# Edits to a minibinder against a DUF7723 domain-containing protein

The target was a bacterial DUF7723 domain-containing protein.

Target sequence: MPDIEAIANAATMIVNGYAFTNTIDGHVKVLNLNAPKSAVVLDSTGRVLETSMDDMEVGIVQDYYRNNREFMEVSHA

Starting binder sequence: MDYKEKIRELLEERGYEDIEIEEEESKKLLIFDVKAKSFTLEDANELASMGFMVIEFKNLLQLYKEKQ

The predicted pose of the binder on its target:
Amino acid sequence: MPDIEAIANAATMIVNGYAFTNTIDGHVKVLNLNAPKSAVVLDSTGRVLETSMDDMEVGIVQDYYRNNREFMEVSHA
Amino acid sequence: MDYKEKIRELLEERGYEDIEIEEEESKKLLIFDVKAKSFTLEDANELASMGFMVIEFKNLLQLYKEKQ
């Protein structure tokens, strides 16, 4: 069973069920909490580094990140 | 529809305490800033099913959607 609650609790922000977590290397790990096989790693500018999401889902997640970056920057301080 | 009261009723029914809801001014969006102790995925999903974009950050849940 995936540890969805632990992932959600550790996330920097959650947007429509996507948990965005700052990583120590300055990247952003994103997990679809409602379909946890769908994940992507973004760099700090929102570019895709790795993904198991299809192109449409990646685009949605990138938009969520760009529109809400202020939450990611404040939290990691 | 009074979304502020619907949001409060939902959260109170789910056992959340010390709920603070602020409505933000916008010509095109309904925006609510909700503060309470950590939100569950199920409760956030229920709010999303009402048509809101749901953003959770720390103890803040920001809900918004286009006005009809």
């Amino acid at each position: 069973m995936p540890d969805i609650e632990a992932i959600a609790n550790a996330a920097t922000m959650i947007v429509n069920g996507y948990a965005f977590t700052n990583t120590i290397d300055g990247h952003v790990k994103v997990l679809n909490l409602n379909a946890p096989k769908s994940a992507v790693v973004l760099d700090s500018t929102g570019r895709v580094l790795e993904t198991s999401m299809d192109d449409m889902e990646v685009g949605i997640v990138q938009d969520y990140y760009r529109n809400n970056r202020e939450f990611m920057e404040v939290s990691h301080a | 529809m009074d979304y502020k009261e619907k949001i409060r009723e939902l959260l109170e029914e789910r056992g959340y305490e010390d709920i603070e809801i602020e409505e933000e001014e916008s010509k095109k969006l309904l925006i609510f800033d909700v503060k309470a102790k950590s939100f569950t995925l199920e409760d956030a999903n229920e709010l999303a099913s009402m048509g809101f974009m749901v953003i959770e950050f720390k103890n803040l849940l920001q809900l918004y959607k286009e006005k009809q």

Binding was never measured, and all the structures and effects described here are computational predictions.

## 1. Mutant L41W, A48I

Both edits fell in the binder's second helix, where L41 rested against target L33 and A48 had no consistent target contact. The predicted effect was negative, and the starting sequence remained the working design. The mutant could not be placed reliably on the target. Both edits added bulk, but their effects could not be separated.

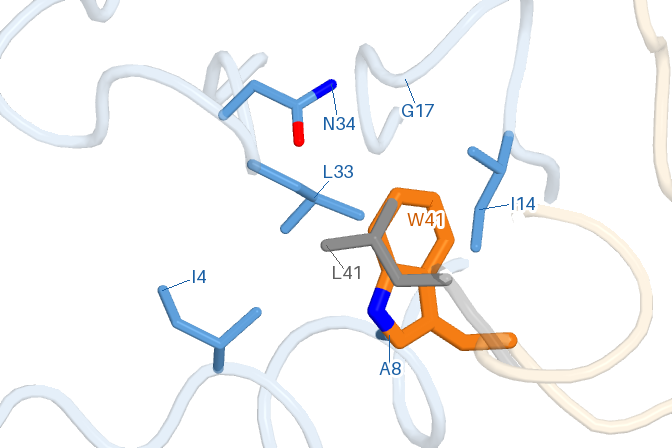
L41W beside target I4, A8, I14, G17, L33 and N34, with the old side chain in gray, the new one in orange and target residues in blue. Each close-up shows one of several predicted models, with close polar atoms joined by dashes; the text follows the consensus of the predictions, so the two can differ.

## 2. Mutant L41W, E56Q, F57L

L41W, next to target L33, was combined with two edits in the binder's third strand. There, E56 packed against target I14 and shared a backbone hydrogen bond with it, while F57 touched target T12, F71 and V74. The modelled interaction got stronger, and this mutant became the working design.

W41 reached target I4, A8, L33 and N34 and hydrogen-bonded to target E5. Q56 kept the glutamate's contacts, L57 met target M13 and F71, and binder E42 now lay near the like-charged target E5. The indole, with its broad face and hydrogen-bond donor, plausibly suited this patch, although no edit was isolated. The first mutant may have suffered from A48I or from lacking the strand edits.

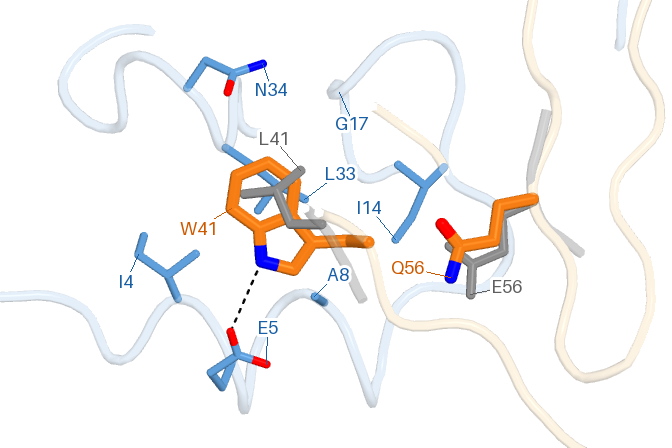
L41W and E56Q with target I4, E5, A8, I14, G17, L33 and N34.

## 3. Mutant W41S, E46L, I55L

Before these edits, W41 covered the patch around target A8 and L33, E46 had no regular partner, and I55 lay against target V15 and F71. The predicted effect was strongly negative. No dependable binding arrangement emerged. Serine probably left the largely nonpolar patch uncovered, though the other edits may have contributed.

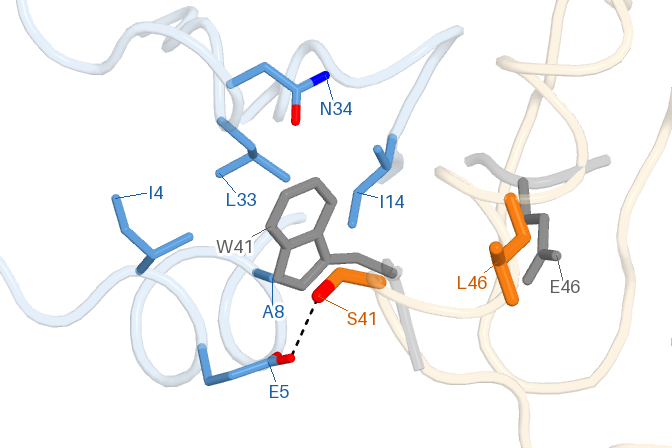
W41S and E46L with target I4, E5, A8, I14, L33 and N34.

## 4. Mutant V54L, I55E, Q62A

In the working design, the V54 backbone hydrogen-bonded to target N16, I55 touched target V15 and F71, and Q62 grazed the same F71. With the three edits, the modelled interaction became much weaker, and the binder's position was uncertain. Placing a carboxylate against nonpolar side chains at position 55 was a likely cost, but I55E was not tested alone.

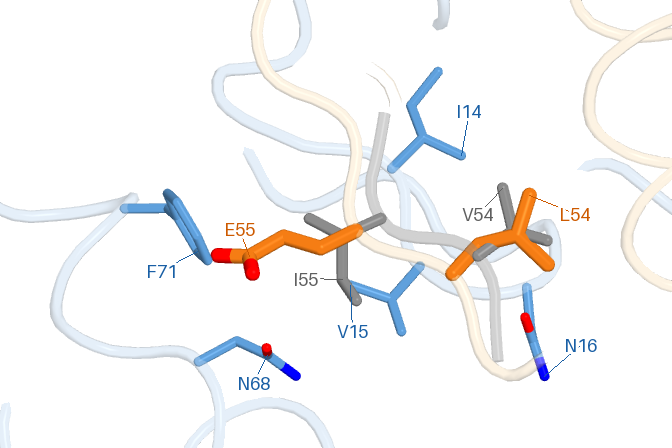
I55E and V54L, superimposed on the earlier design's pose, with target I14, V15, N16, N68 and F71.

## 5. Mutant N45T

This edit replaced an asparagine in the binder's second helix that hydrogen-bonded to target N34. It had a large negative predicted effect and left no trustworthy contacts to inspect. Threonine lacks the amide and branches close to the backbone, so it may have fitted poorly into both the helix and the interface.

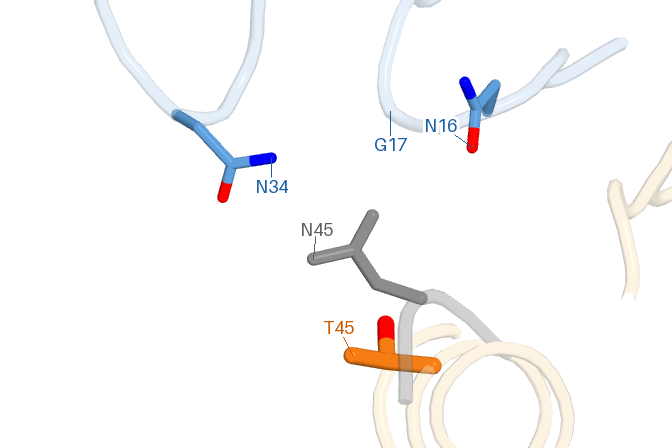
N45T with target N16, G17 and N34.

## 6. Mutant N45T, V54R

The same edit of N45, the partner of target N34, was paired with an arginine in place of V54, whose backbone bonded to target N16. The modelled interaction weakened sharply. The complex was too uncertain to interpret. N45T had been enough for a large loss by itself, so the mutant showed only that V54R did not rescue it.

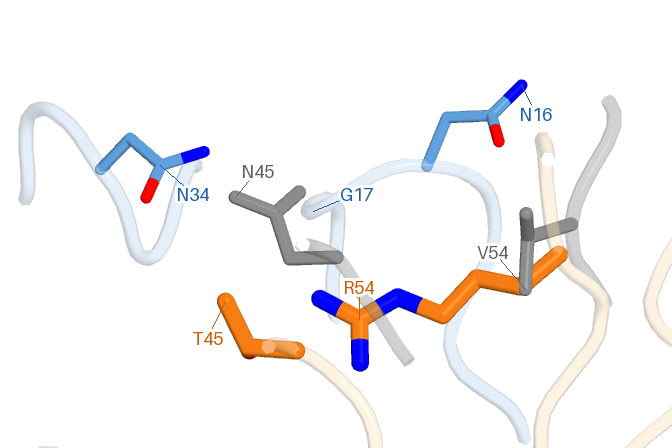
V54R and N45T with target N16, G17 and N34.

## 7. Mutant M53K

Lysine replaced M53, which lay in the binder's third strand against target N16 and Y64. The predicted effect was negative. K53 still touched target N16 but no longer the tyrosine. Elsewhere, binder N45 lost its bond to target N34, and W41 gained contact with target I14. An uncharged methionine probably suited the aromatic ring better than a chain ending in a charge.

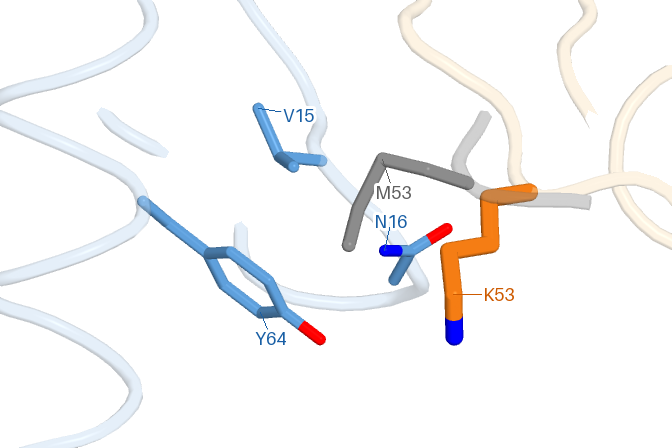
M53K with target V15, N16 and Y64.

## 8. Mutant A48Q, Q56F, Y64T

Of the binder residues edited, A48 brushed target N16, Q56 packed and paired its backbone with target I14, and Y64 had no stable target contact. A much weaker modelled interaction resulted, with no well-defined placement. Larger side chains at 48 or 56 might have crowded the interface, but the cause could not be assigned.

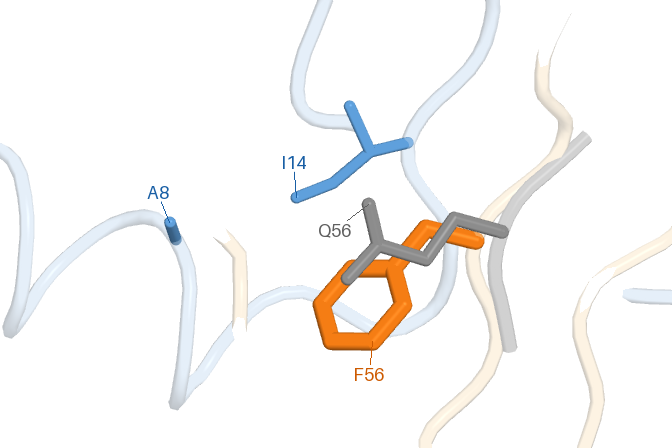
Q56F with target A8 and I14.

## 9. Mutant E42R

This edit reversed the charge of E42, which sat in the binder's second helix close to target E5. The predicted effect was positive, and E42R entered the working design. R42 formed a salt bridge with target E5, so the gain probably came from turning repulsion into attraction. Binder N45 lost its hydrogen bond to target N34, suggesting that this bond was not indispensable.

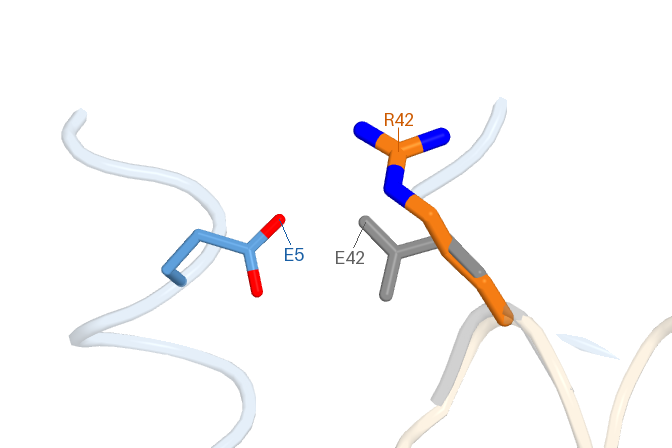
E42R with target E5.

## 10. Mutant I55V

I55, now in contact with target V15, N68 and F71, was shortened to valine. The modelled interaction was essentially unchanged, and the working design kept isoleucine. V55 touched target M13, V15 and F71, while binder N45 gained a hydrogen bond to the backbone of target G17. A smaller β-branched hydrophobic residue apparently preserved the important packing.

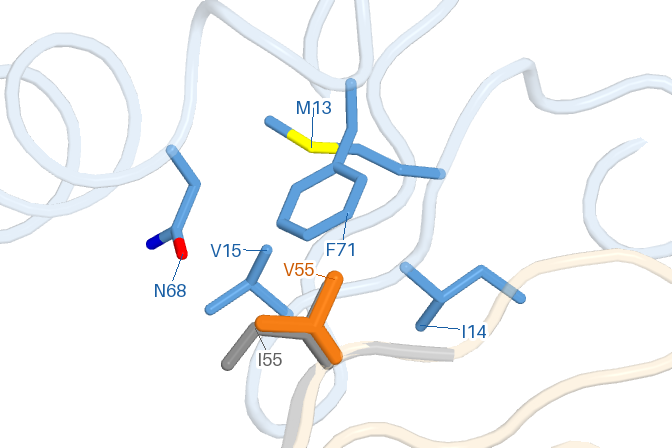
I55V with target M13, I14, V15, N68 and F71.

## 11. Mutant F52V

Valine replaced F52, a loop residue just before the binder's third strand that made only glancing contact with target N16. The predicted effect was large and negative. V52 made the same marginal contact, so the interface did not explain the loss. The ring may have supported the binder's own structure.

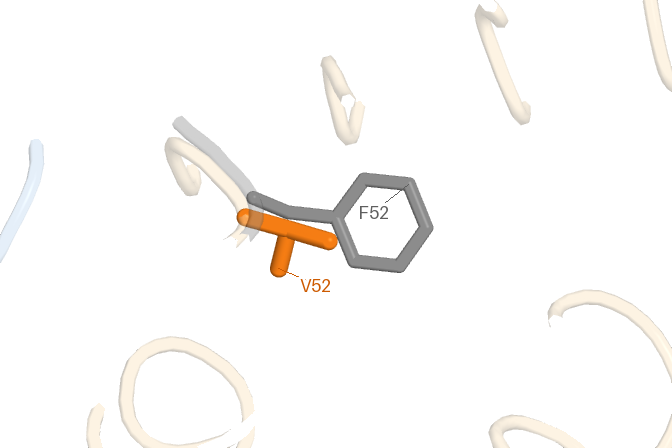
F52V, with no target residue near enough to be drawn.

## 12. Mutant N45Q, Y64D

At this stage, binder N45 only skimmed target N16, G17 and N34, and binder Y64 lightly touched target N68. Editing both made the modelled interaction far weaker. The new side chains could not be located with confidence. Glutamine may have been too long for the site, or aspartate may have disturbed the binder's fourth strand.

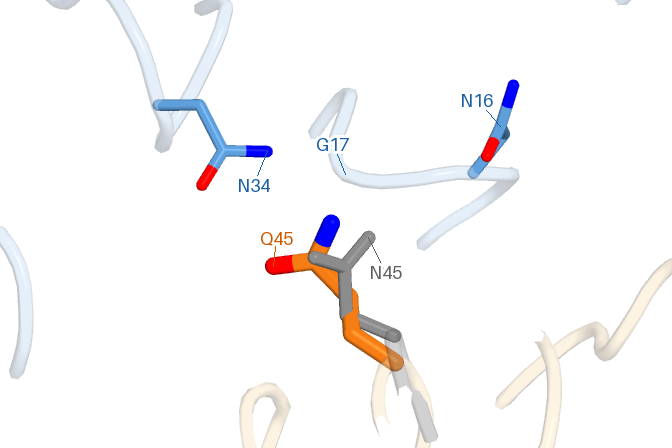
N45Q with target N16, G17 and N34.

## 13. Mutant W41L, Q56L

Leucines replaced W41, which contacted target I4, E5, A8, L33 and N34, and Q56, which paired with target I14. The predicted effect was strongly negative, and no reliable complex was obtained. Leucine offers neither the indole's surface nor its hydrogen bond, which could account for the loss, although Q56L may have shared in it.

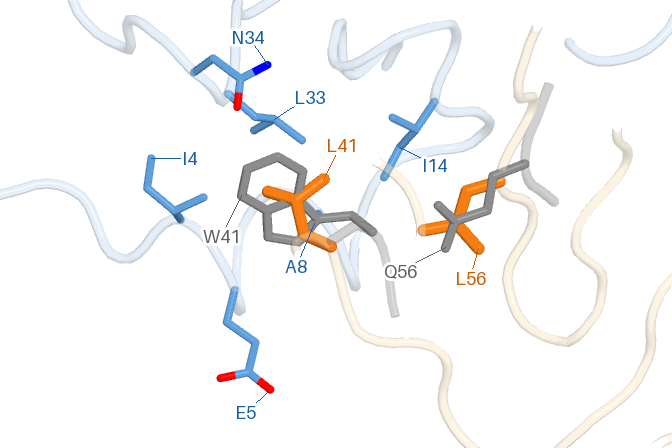
W41L and Q56L with target I4, E5, A8, I14, L33 and N34.

## 14. Mutant L29E, M50R

Charged residues replaced L29 in the binder's second strand and M50 in its second helix, neither of which consistently touched the target. The modelled interaction strengthened, and both edits were carried forward. The new residues also lacked steady target contacts, but binder N45 regained its hydrogen bond to target N34. The benefit was presumably indirect and could not be credited to either edit alone.

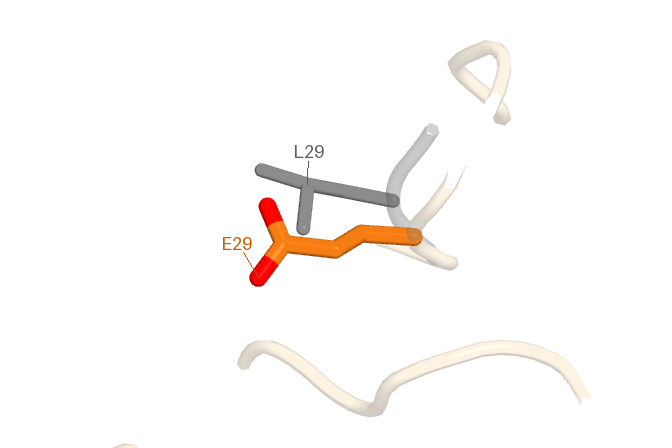
L29E, with no target residue close enough to show.

## 15. Mutant I55V

Valine was tried again in the updated working design, where I55 still met target V15, N68 and F71. The predicted effect was about neutral, and I55 stayed. V55 retained target V15 and F71 but not N68, suggesting that the two nonpolar partners mattered most.

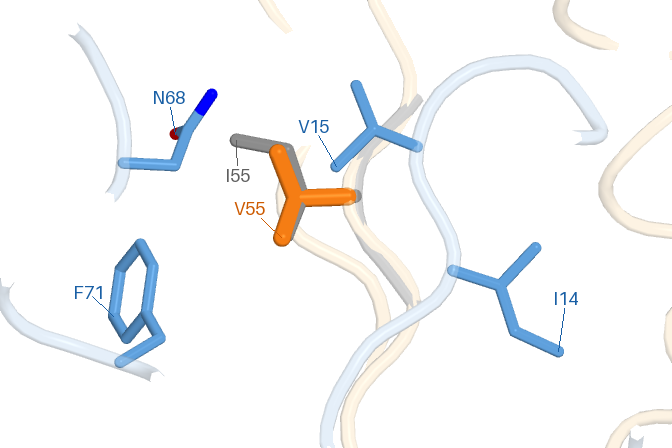
I55V with target I14, V15, N68 and F71.

## 16. Mutant I55H

Histidine took the place of the same isoleucine, against target V15, N68 and F71. The modelled interaction got much weaker. The binder had no convincing position on the target. A flat, polar ring probably could not reproduce the nonpolar packing that both isoleucine and valine supplied.

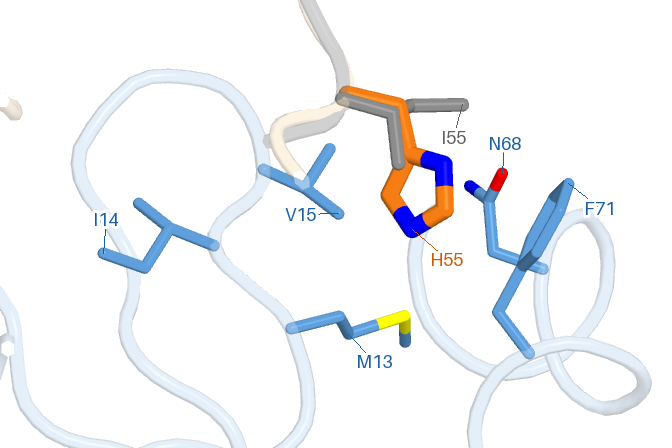
I55H with target M13, I14, V15, N68 and F71.

## 17. Mutant I55R, Q56S

These edits changed adjacent strand residues: I55, which touched target V15, N68 and F71, and Q56, the partner of target I14. Together they had a large negative predicted effect.

R55 hydrogen-bonded to target N68 and touched F71 but lost V15, whereas S56 kept the glutamine's contacts. Binder W41 gained target I14 while losing I4, N34 and the bond to E5, and binder N45 came against target N16. The new polar bond apparently did not offset the disturbed packing, though neither edit was isolated.

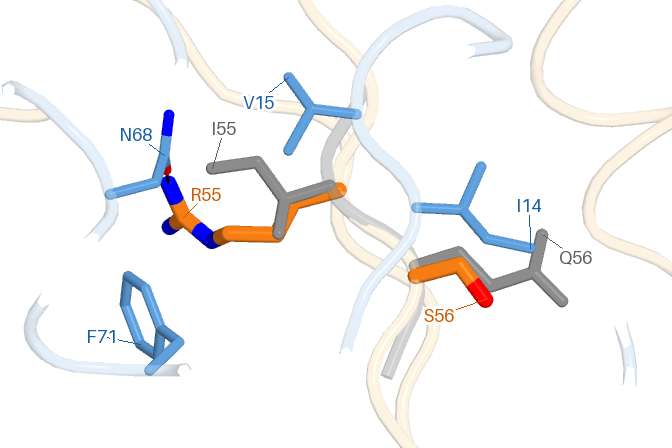
I55R and Q56S with target I14, V15, N68 and F71.

## 18. Mutant N45H

N45, hydrogen-bonded to target N34 in the working design, became histidine. The modelled interaction was far weaker. H45 packed against target N16, and binder V54 lost a backbone hydrogen bond to that residue. The ring may have intruded on the neighbouring strand pairing.

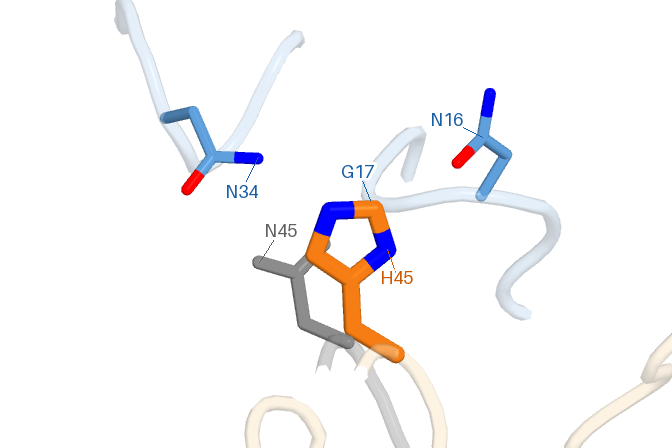
N45H with target N16, G17 and N34.

## 19. Mutant L30F

Phenylalanine replaced L30, a residue of the binder's second strand with no persistent target contact. The predicted effect was positive, and the edit was kept. F30 had no such contact either, leaving the gain unexplained by the interface. Better packing within the binder was one possibility.

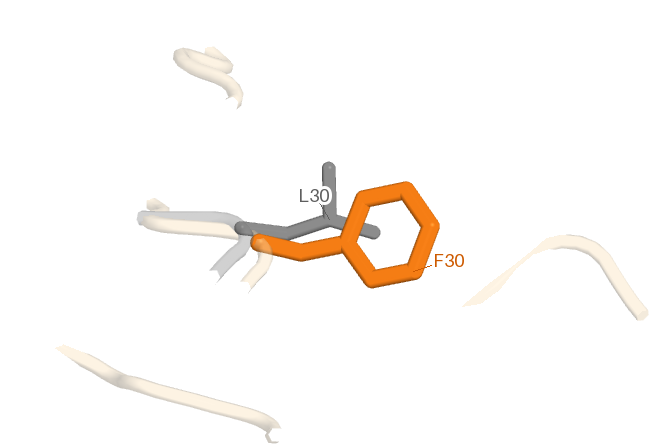
L30F, with no target residue within drawing range.

## Final design

Mutant 19 was the best design overall and carried L29E, L30F, L41W, E42R, M50R, E56Q and F57L. Its modelled interaction was much stronger than that of the starting binder, and its interface was predicted with confidence.

Final binder sequence: MDYKEKIRELLEERGYEDIEIEEEESKKEFIFDVKAKSFTWRDANELASRGFMVIQLKNLLQLYKEKQ

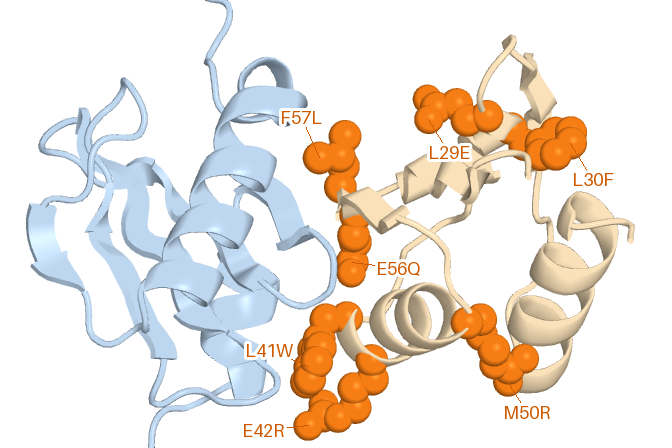
The whole final complex, with the target in pale blue, the binder in pale orange and side chains that differ from the start as orange spheres.

## What the predictions favored

The predictions favored a binder strand paired with the target backbone, through binder V54 to target N16 and binder Q56 to target I14. Nonpolar side chains flanked these bonds: M53 against target N16 and Y64, I55 against target V15, N68 and F71, and L57 against target M13 and F71. Position 55 accepted isoleucine or valine, and position 53 did better with methionine than lysine.

On the binder's second helix, the preferred combination was tryptophan at 41 over target I4, A8, L33 and N34, a positive charge at 42 opposite target E5, and a compact asparagine at 45. Binder A48 ended up against target N16, and both mutants that enlarged it fared worse, though each carried other edits. At the margin of the interface and beyond, the predictions favored binder F52, F30 and the E29/R50 pair, for reasons the contacts did not reveal.

The clearest binder features to avoid were a negative charge at 42, threonine or histidine at 45, valine at 52, lysine at 53 and histidine at 55. A smaller residue at 41 or a charge at 55 also accompanied much weaker predicted binding, although those edits were tested only in combinations.